Our target is a DUF2007 domain-containing protein from Gammaproteobacteria, possibly just one domain of it. The site is largely helical, with charged side chains set among hydrophobic ones, and we approach it with an antibody Fv.

Here is the target: MLELYQAADRVEAQMLKDHLQQKGIETVIVGDHLSGAVGELPANIFPTLWVLEDRDLALAKRLTEAFFDRPPVSGEAWQCRVCGESIDAGFDICWNCGSPNPKENE

And here is the starting antibody: VH: QVQLQQWGAGLLKPSETLSLTCAVYGGSFGYARHSWIRQPPGKGLEWIGEIYHSGTTYYNPSLKSRVTMSVDTSKNQFSLKVSSVTAADTAVYFCARELVFIGGPDVWGKGTTVTVSS VL: QSVLTQPPSASGTPGQRVSISCSGSSSNIGRYQVWWYQQLPGTAPKLLIFSNNQRPSGVPDRFSGSKSGTSASLAISGLRSEDEADYYCAADDSSLAIDVFGTGTKVTVL

Every structure and binding outcome here is computed, not measured. Numbering runs sequentially along each chain and follows no antibody scheme. Antibody residues are marked heavy or light, and the rest belong to the target.

At the start, heavy E50 and light D99 form salt bridges with target R62. Heavy CDR-H2 lies along E65, A66 and D69, while light CDR-L1 meets D56 and L59. Each trial alters the best design so far, which we call the parent sequence.

We begin with heavy Y52L, in CDR-H2. The tyrosine hydrogen-bonds to the backbone of R62 and rests against E65, A66 and D69. What the substitution produces is tighter predicted binding, and it is carried forward. Leucine keeps that packing without the hydrogen bond, while heavy Y31 loses touch with P71. Perhaps the ring is too bulky here, though the contacts alone don't explain the gain.

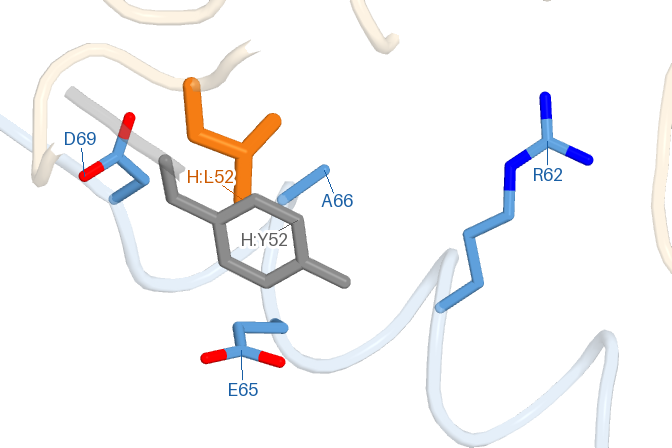
Heavy Y52L, with the old side chain in gray, the new one in orange, and target R62, E65, A66 and D69 in blue. Each close-up shows one of several predicted models, with close polar atoms joined by dashes; some don't hold up in repeat predictions, and the text doesn't count them.

Next comes heavy H53I + light Y32N. The histidine touches P71 and makes a backbone hydrogen bond to D69; the tyrosine lies against I25, D56 and L59 and hydrogen-bonds to D56. This variant's predicted affinity falls steeply, so the parent sequence stays. The antibody cannot be placed reliably, which leaves no new contacts to read, and this trial cannot divide the blame.

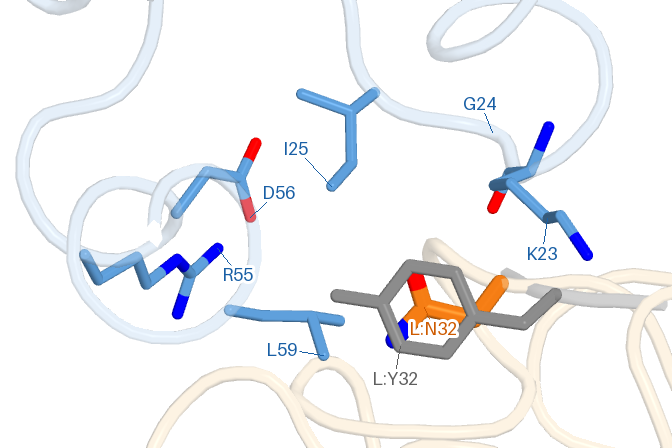
Light Y32N near target I25, D56 and L59.

Now take light S51D + D92Y. The serine, in CDR-L2, has no steady partner, and the aspartate, in CDR-L3, sits against L59. Scoring places the pair above the parent sequence in predicted binding, and we keep both. Light D51 forms a salt bridge with K23, and light Y92 offers L59 an aromatic surface. Either could help, and together they apparently outweigh lost backbone hydrogen bonds to K23 and R62 and heavy L52's lost contact with D69.

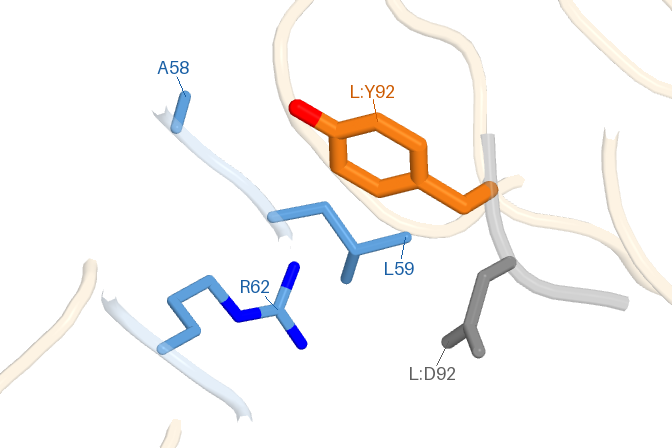
Light D92Y with target A58, L59 and R62.

Heavy E50D shortens a CDR-H2 acid that pairs with R62. Here is the call: predicted binding is flat, and glutamate stays. Aspartate still makes the salt bridge, so the arginine seems able to accommodate either length.

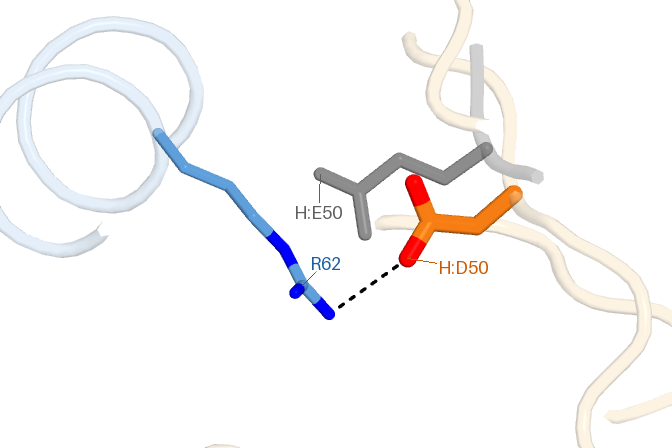
Heavy E50D beside target R62.

With heavy L52A, we trim the leucine that lies against E65 and A66. The computed consequence is preserved binding, and we keep leucine. Alanine only grazes E65, while heavy S54 gains a hydrogen bond to that residue and heavy Y31 regains P71. This suggests that the earlier gain comes more from removing tyrosine than from anything special about leucine.

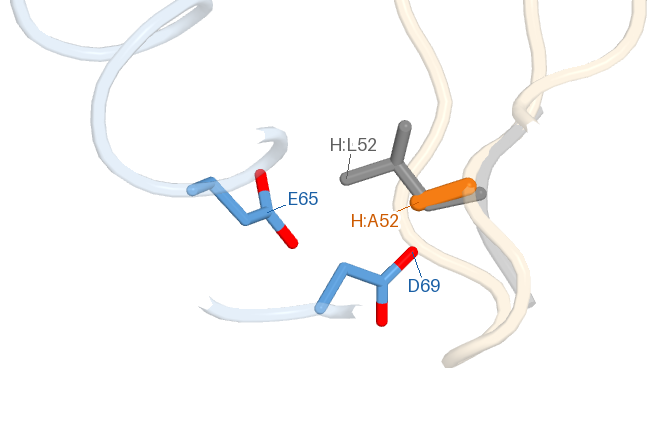
Heavy L52A near target E65 and D69, with the old binder laid onto the new pose.

Light D51T replaces the aspartate that is salt-bridged to K23. What this produces in the model is weaker binding, so it is set aside. Threonine finds no steady contact, heavy I102 loses its backbone hydrogen bond to K23, and light Y32 sits less closely against D56. A neutral hydroxyl is probably a poor replacement for a charge facing lysine.

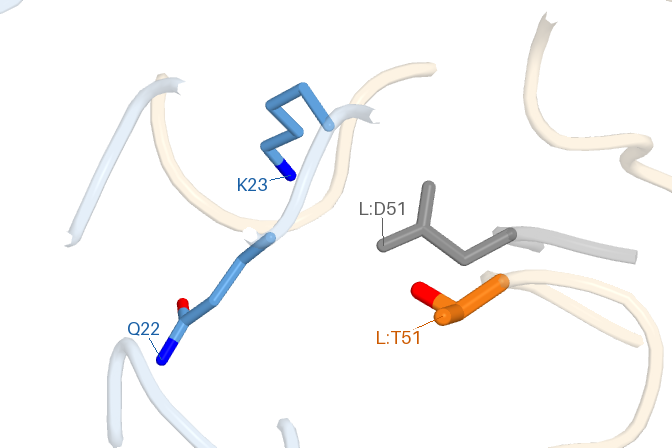
Light D51T with target Q22 and K23.

Light Y32F removes just the hydroxyl from the CDR-L1 tyrosine, which hydrogen-bonds to D56 and leans on D56 and L59. The variant's predicted affinity drops sharply, and tyrosine stays. No trustworthy pose emerges, so we can only infer that the bond to D56 helps anchor the antibody. Losing it could also account for the earlier trial with asparagine here.

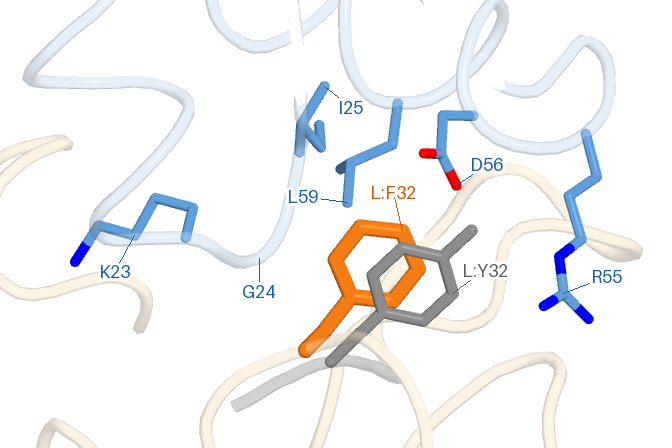
Light Y32F near target I25, D56 and L59, with the variant laid onto the earlier design's pose.

Heavy H34W enlarges a CDR-H1 residue that has no steady contact with the target. Scoring puts its predicted binding above that of the parent sequence, and tryptophan is carried forward. It makes no steady contact either, although heavy L52 now reaches D69 again. The larger ring may support the neighbouring loops from within, but the contacts don't establish that.

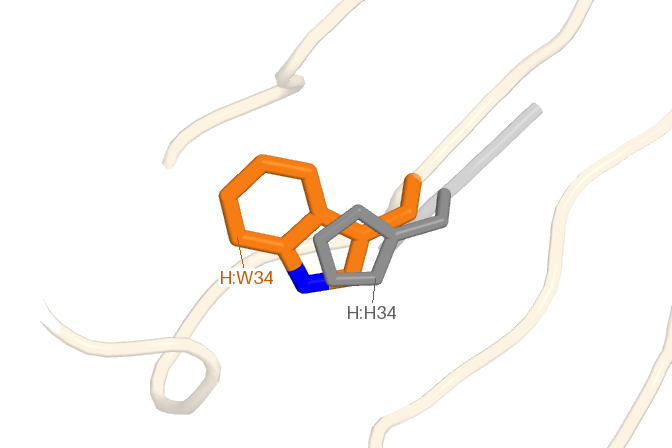
Heavy H34W, with no target residue close enough to be drawn.

Back in CDR-L1, light Q33D changes a glutamine that hydrogen-bonds to the backbone of Q22 and lies against K23. The call is that predicted binding is down, so glutamine stays. Aspartate hardly reaches either residue. Light D51 also loses its hydrogen bond to Q22 and its packing against K23, and light Y32 loosens against D56. Reach and hydrogen-bond donation seem to matter more here than another acid near the lysine.

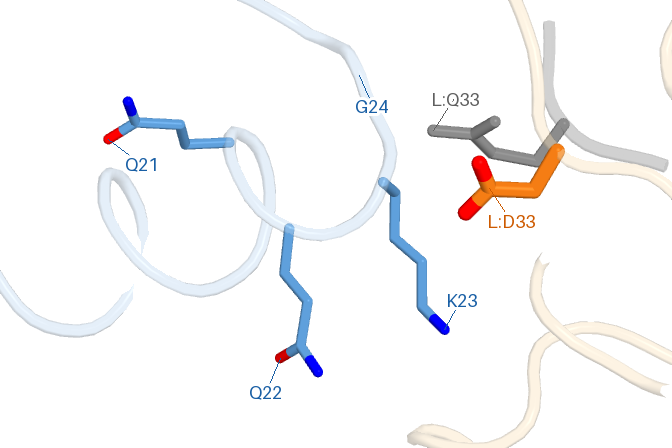
Light Q33D beside target Q21, Q22, K23 and G24.

Light A97E puts an acid in CDR-L3, where alanine just brushes R62. The predicted consequence is much the same binding, and the parent sequence stands. Glutamate settles against A58 and forms no salt bridge with R62, which may be why the charge brings no benefit.

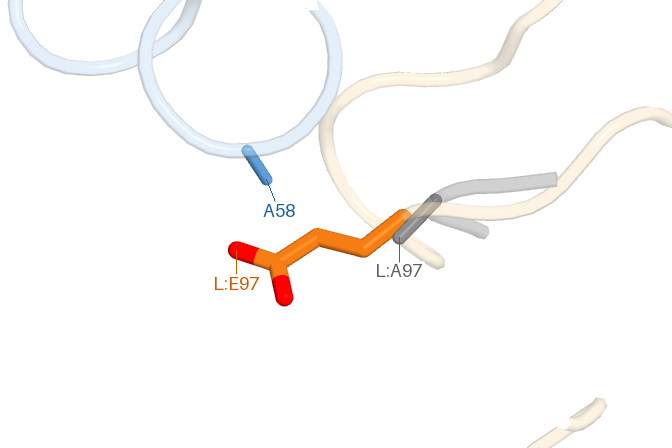
Light A97E with target A58.

Heavy G26N + G30F replaces two CDR-H1 glycines, the first in glancing contact with E104, the second with D69 and P71. What the pair produces is essentially unaltered predicted binding, and neither is kept. Asparagine has no steady partner, phenylalanine lies along D69, R70 and P71, and heavy Y31 gains a hydrogen bond to the backbone of G90. Added contact, it seems, need not improve a design.

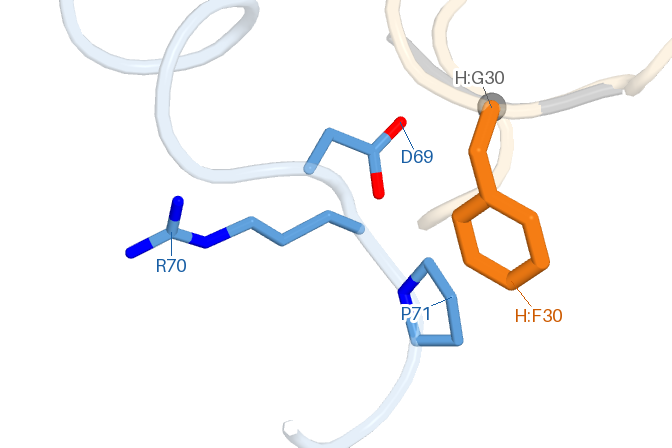
Heavy G30F near target D69, R70 and P71, with the old binder laid onto the new pose.

Now consider heavy R97K + light D99N. The arginine, in CDR-H3, forms a salt bridge with target D92, and the aspartate, in CDR-L3, forms one with R62. The variant's modelled affinity decreases greatly, and we keep the parent sequence. Both new residues scarcely meet their partners, and fresh hydrogen bonds from heavy T56 and heavy Y58 to E65 don't compensate. The lost salt bridges are the likely cause, though we can't say which matters more.

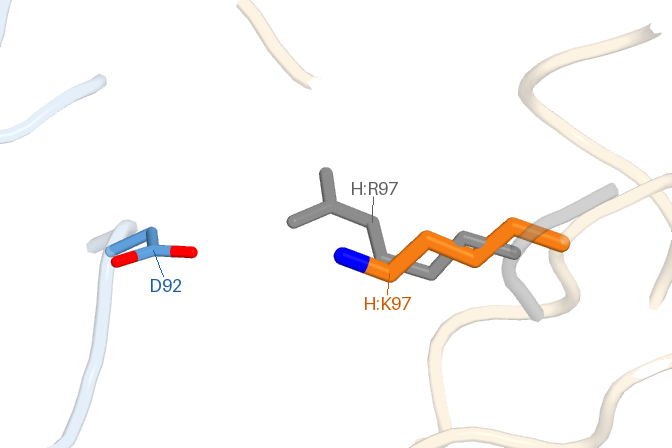
Heavy R97K with target D92.

Light D51Q puts a longer, neutral amide where aspartate pairs with K23 and hydrogen-bonds to Q22. Scoring places it below the parent sequence in expected binding, so aspartate stays. Glutamine only skims K23, heavy I102 again loses its bond to that lysine, and heavy F101 takes over from heavy V100 against F67. Together with the threonine result, this points to the negative charge as the useful feature.

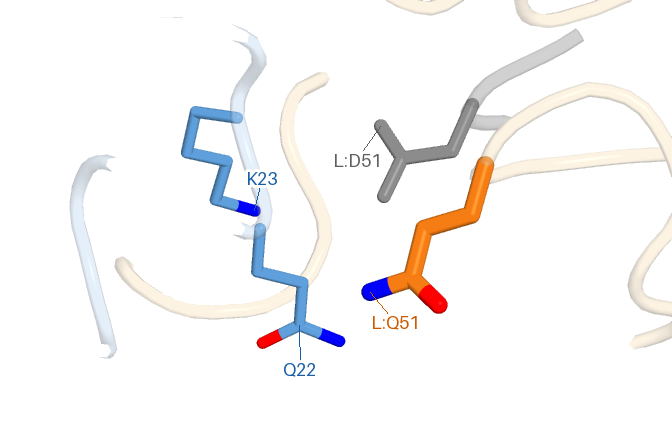
Light D51Q beside target Q22 and K23.

Heavy G30M gives a long, flexible side chain to the CDR-H1 position where glycine lightly brushes D69 and P71. Here is the call: computed binding is flat, and glycine stays. Methionine rests on R70 and P71, and light R31 gains packing against D56. As with phenylalanine, covering this target loop brings no evident benefit, perhaps because it lies at the exposed edge of the site.

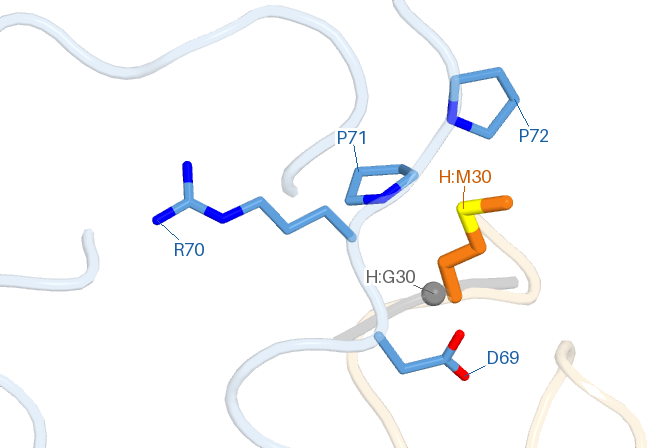
Heavy G30M near target D69, R70, P71 and P72.

In heavy Y58D + light S26W, we change a CDR-H2 tyrosine that flanks R62 and a CDR-L1 serine with a backbone hydrogen bond to R55. The predicted consequence is weakened binding, and both substitutions are set aside. The replacements make only faint contact with those arginines, and R62 sits against heavy E50 in place of heavy W47. Lost aromatic cover, the lost hydrogen bond, or both could be responsible.

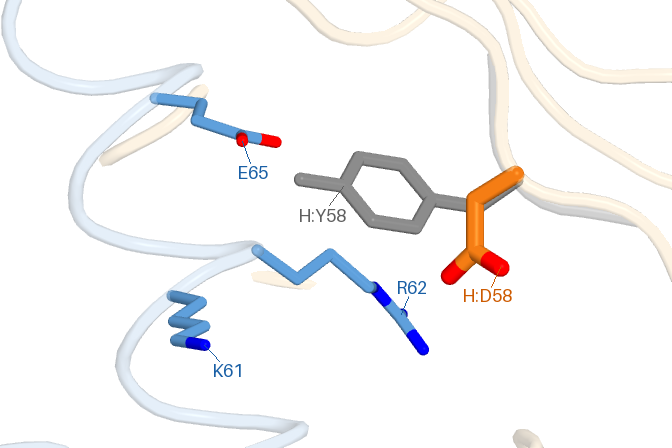
Heavy Y58D with target K61, R62 and E65.

Light Y92D restores the starting aspartate in CDR-L3, where tyrosine lies against L59. What it produces is weaker predicted binding, so tyrosine stays. Aspartate still touches L59, while light S26 loses its backbone hydrogen bond to R55 and heavy I102 gains contact with I93. This trial isolates one half of the earlier pair and shows that the tyrosine contributes in its own right, probably because a ring suits a hydrophobic leucine better than a carboxylate does.

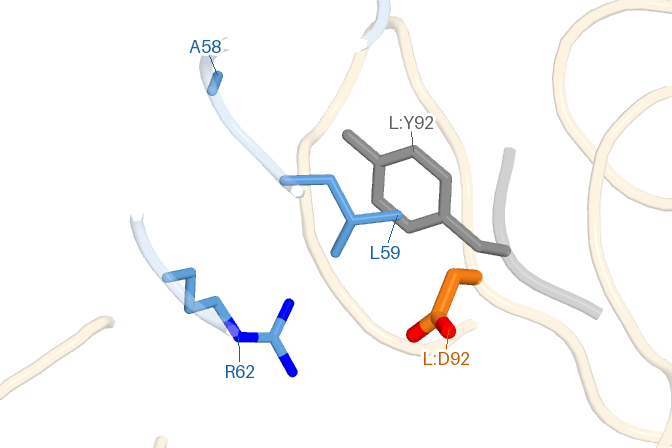
Light Y92D beside target A58, L59 and R62.

Heavy H53R + light I98Q replaces a CDR-H2 histidine, which rests on D69 and makes a backbone hydrogen bond to it, and a CDR-L3 isoleucine that only grazes R62. The variant's predicted affinity is about the same, and neither substitution is kept. Arginine retains the backbone bond without the packing, glutamine has no steady partner, and light R31 and light Q33 gain packing against D56 and Q22, respectively. A bond made through the backbone can plausibly tolerate this change of side chain.

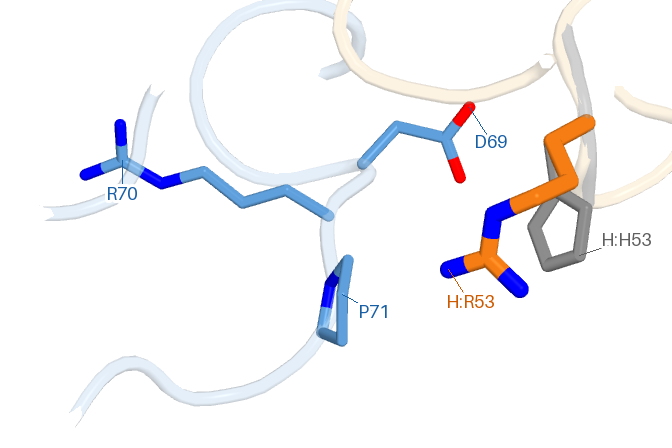
Heavy H53R near target D69, R70 and P71, with the old binder laid onto the new pose.

The best design overall carries heavy H34W + Y52L and light S51D + D92Y. It is predicted to bind far better than the start, and its interface is modelled with confidence.

Here is its sequence: VH: QVQLQQWGAGLLKPSETLSLTCAVYGGSFGYARWSWIRQPPGKGLEWIGEILHSGTTYYNPSLKSRVTMSVDTSKNQFSLKVSSVTAADTAVYFCARELVFIGGPDVWGKGTTVTVSS VL: QSVLTQPPSASGTPGQRVSISCSGSSSNIGRYQVWWYQQLPGTAPKLLIFDNNQRPSGVPDRFSGSKSGTSASLAISGLRSEDEADYYCAAYDSSLAIDVFGTGTKVTVL

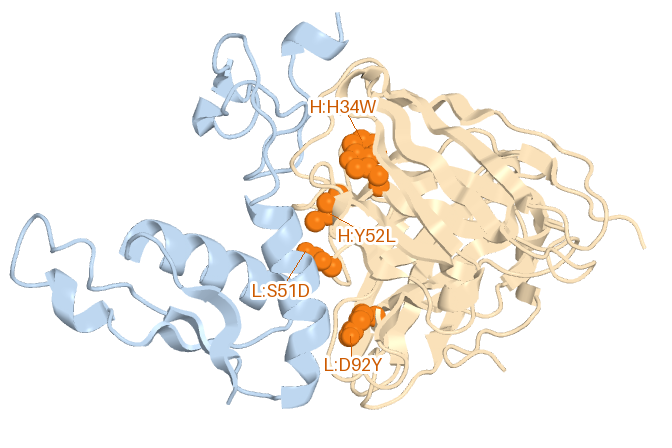
The whole final complex, with the target in pale blue, the antibody in pale orange, and the side chains that differ from the start as orange spheres.

So what does this target want from a binder? On the light chain, the predictions favor tyrosine at position 32, with its hydroxyl directed at D56, and another tyrosine at 92 against L59. They favor an acid at light 51 to pair with K23, and glutamine at light 33 to reach the backbone of Q22. Around R62, the preferred design keeps two acids, heavy E50 and light D99, and two aromatic rings, heavy W47 and heavy Y58, while heavy R97 pairs with target D92. Either acid serves at heavy 50, but the evidence for heavy 58, heavy 97 and light 99 comes only from paired substitutions, and heavy 47 is untested.

Elsewhere on the heavy chain, the predictions favor a nonpolar side chain smaller than tyrosine at 52, and tryptophan at 34, even though it has no steady contact with the target. Extra bulk at heavy 30 and an acid at light 97 bring no predicted gain. The things to avoid, by these predictions, are removing the hydroxyl at light 32, neutralizing light 51, putting aspartate at light 33 or light 92, and giving up the salt bridges of heavy R97 and light D99 together.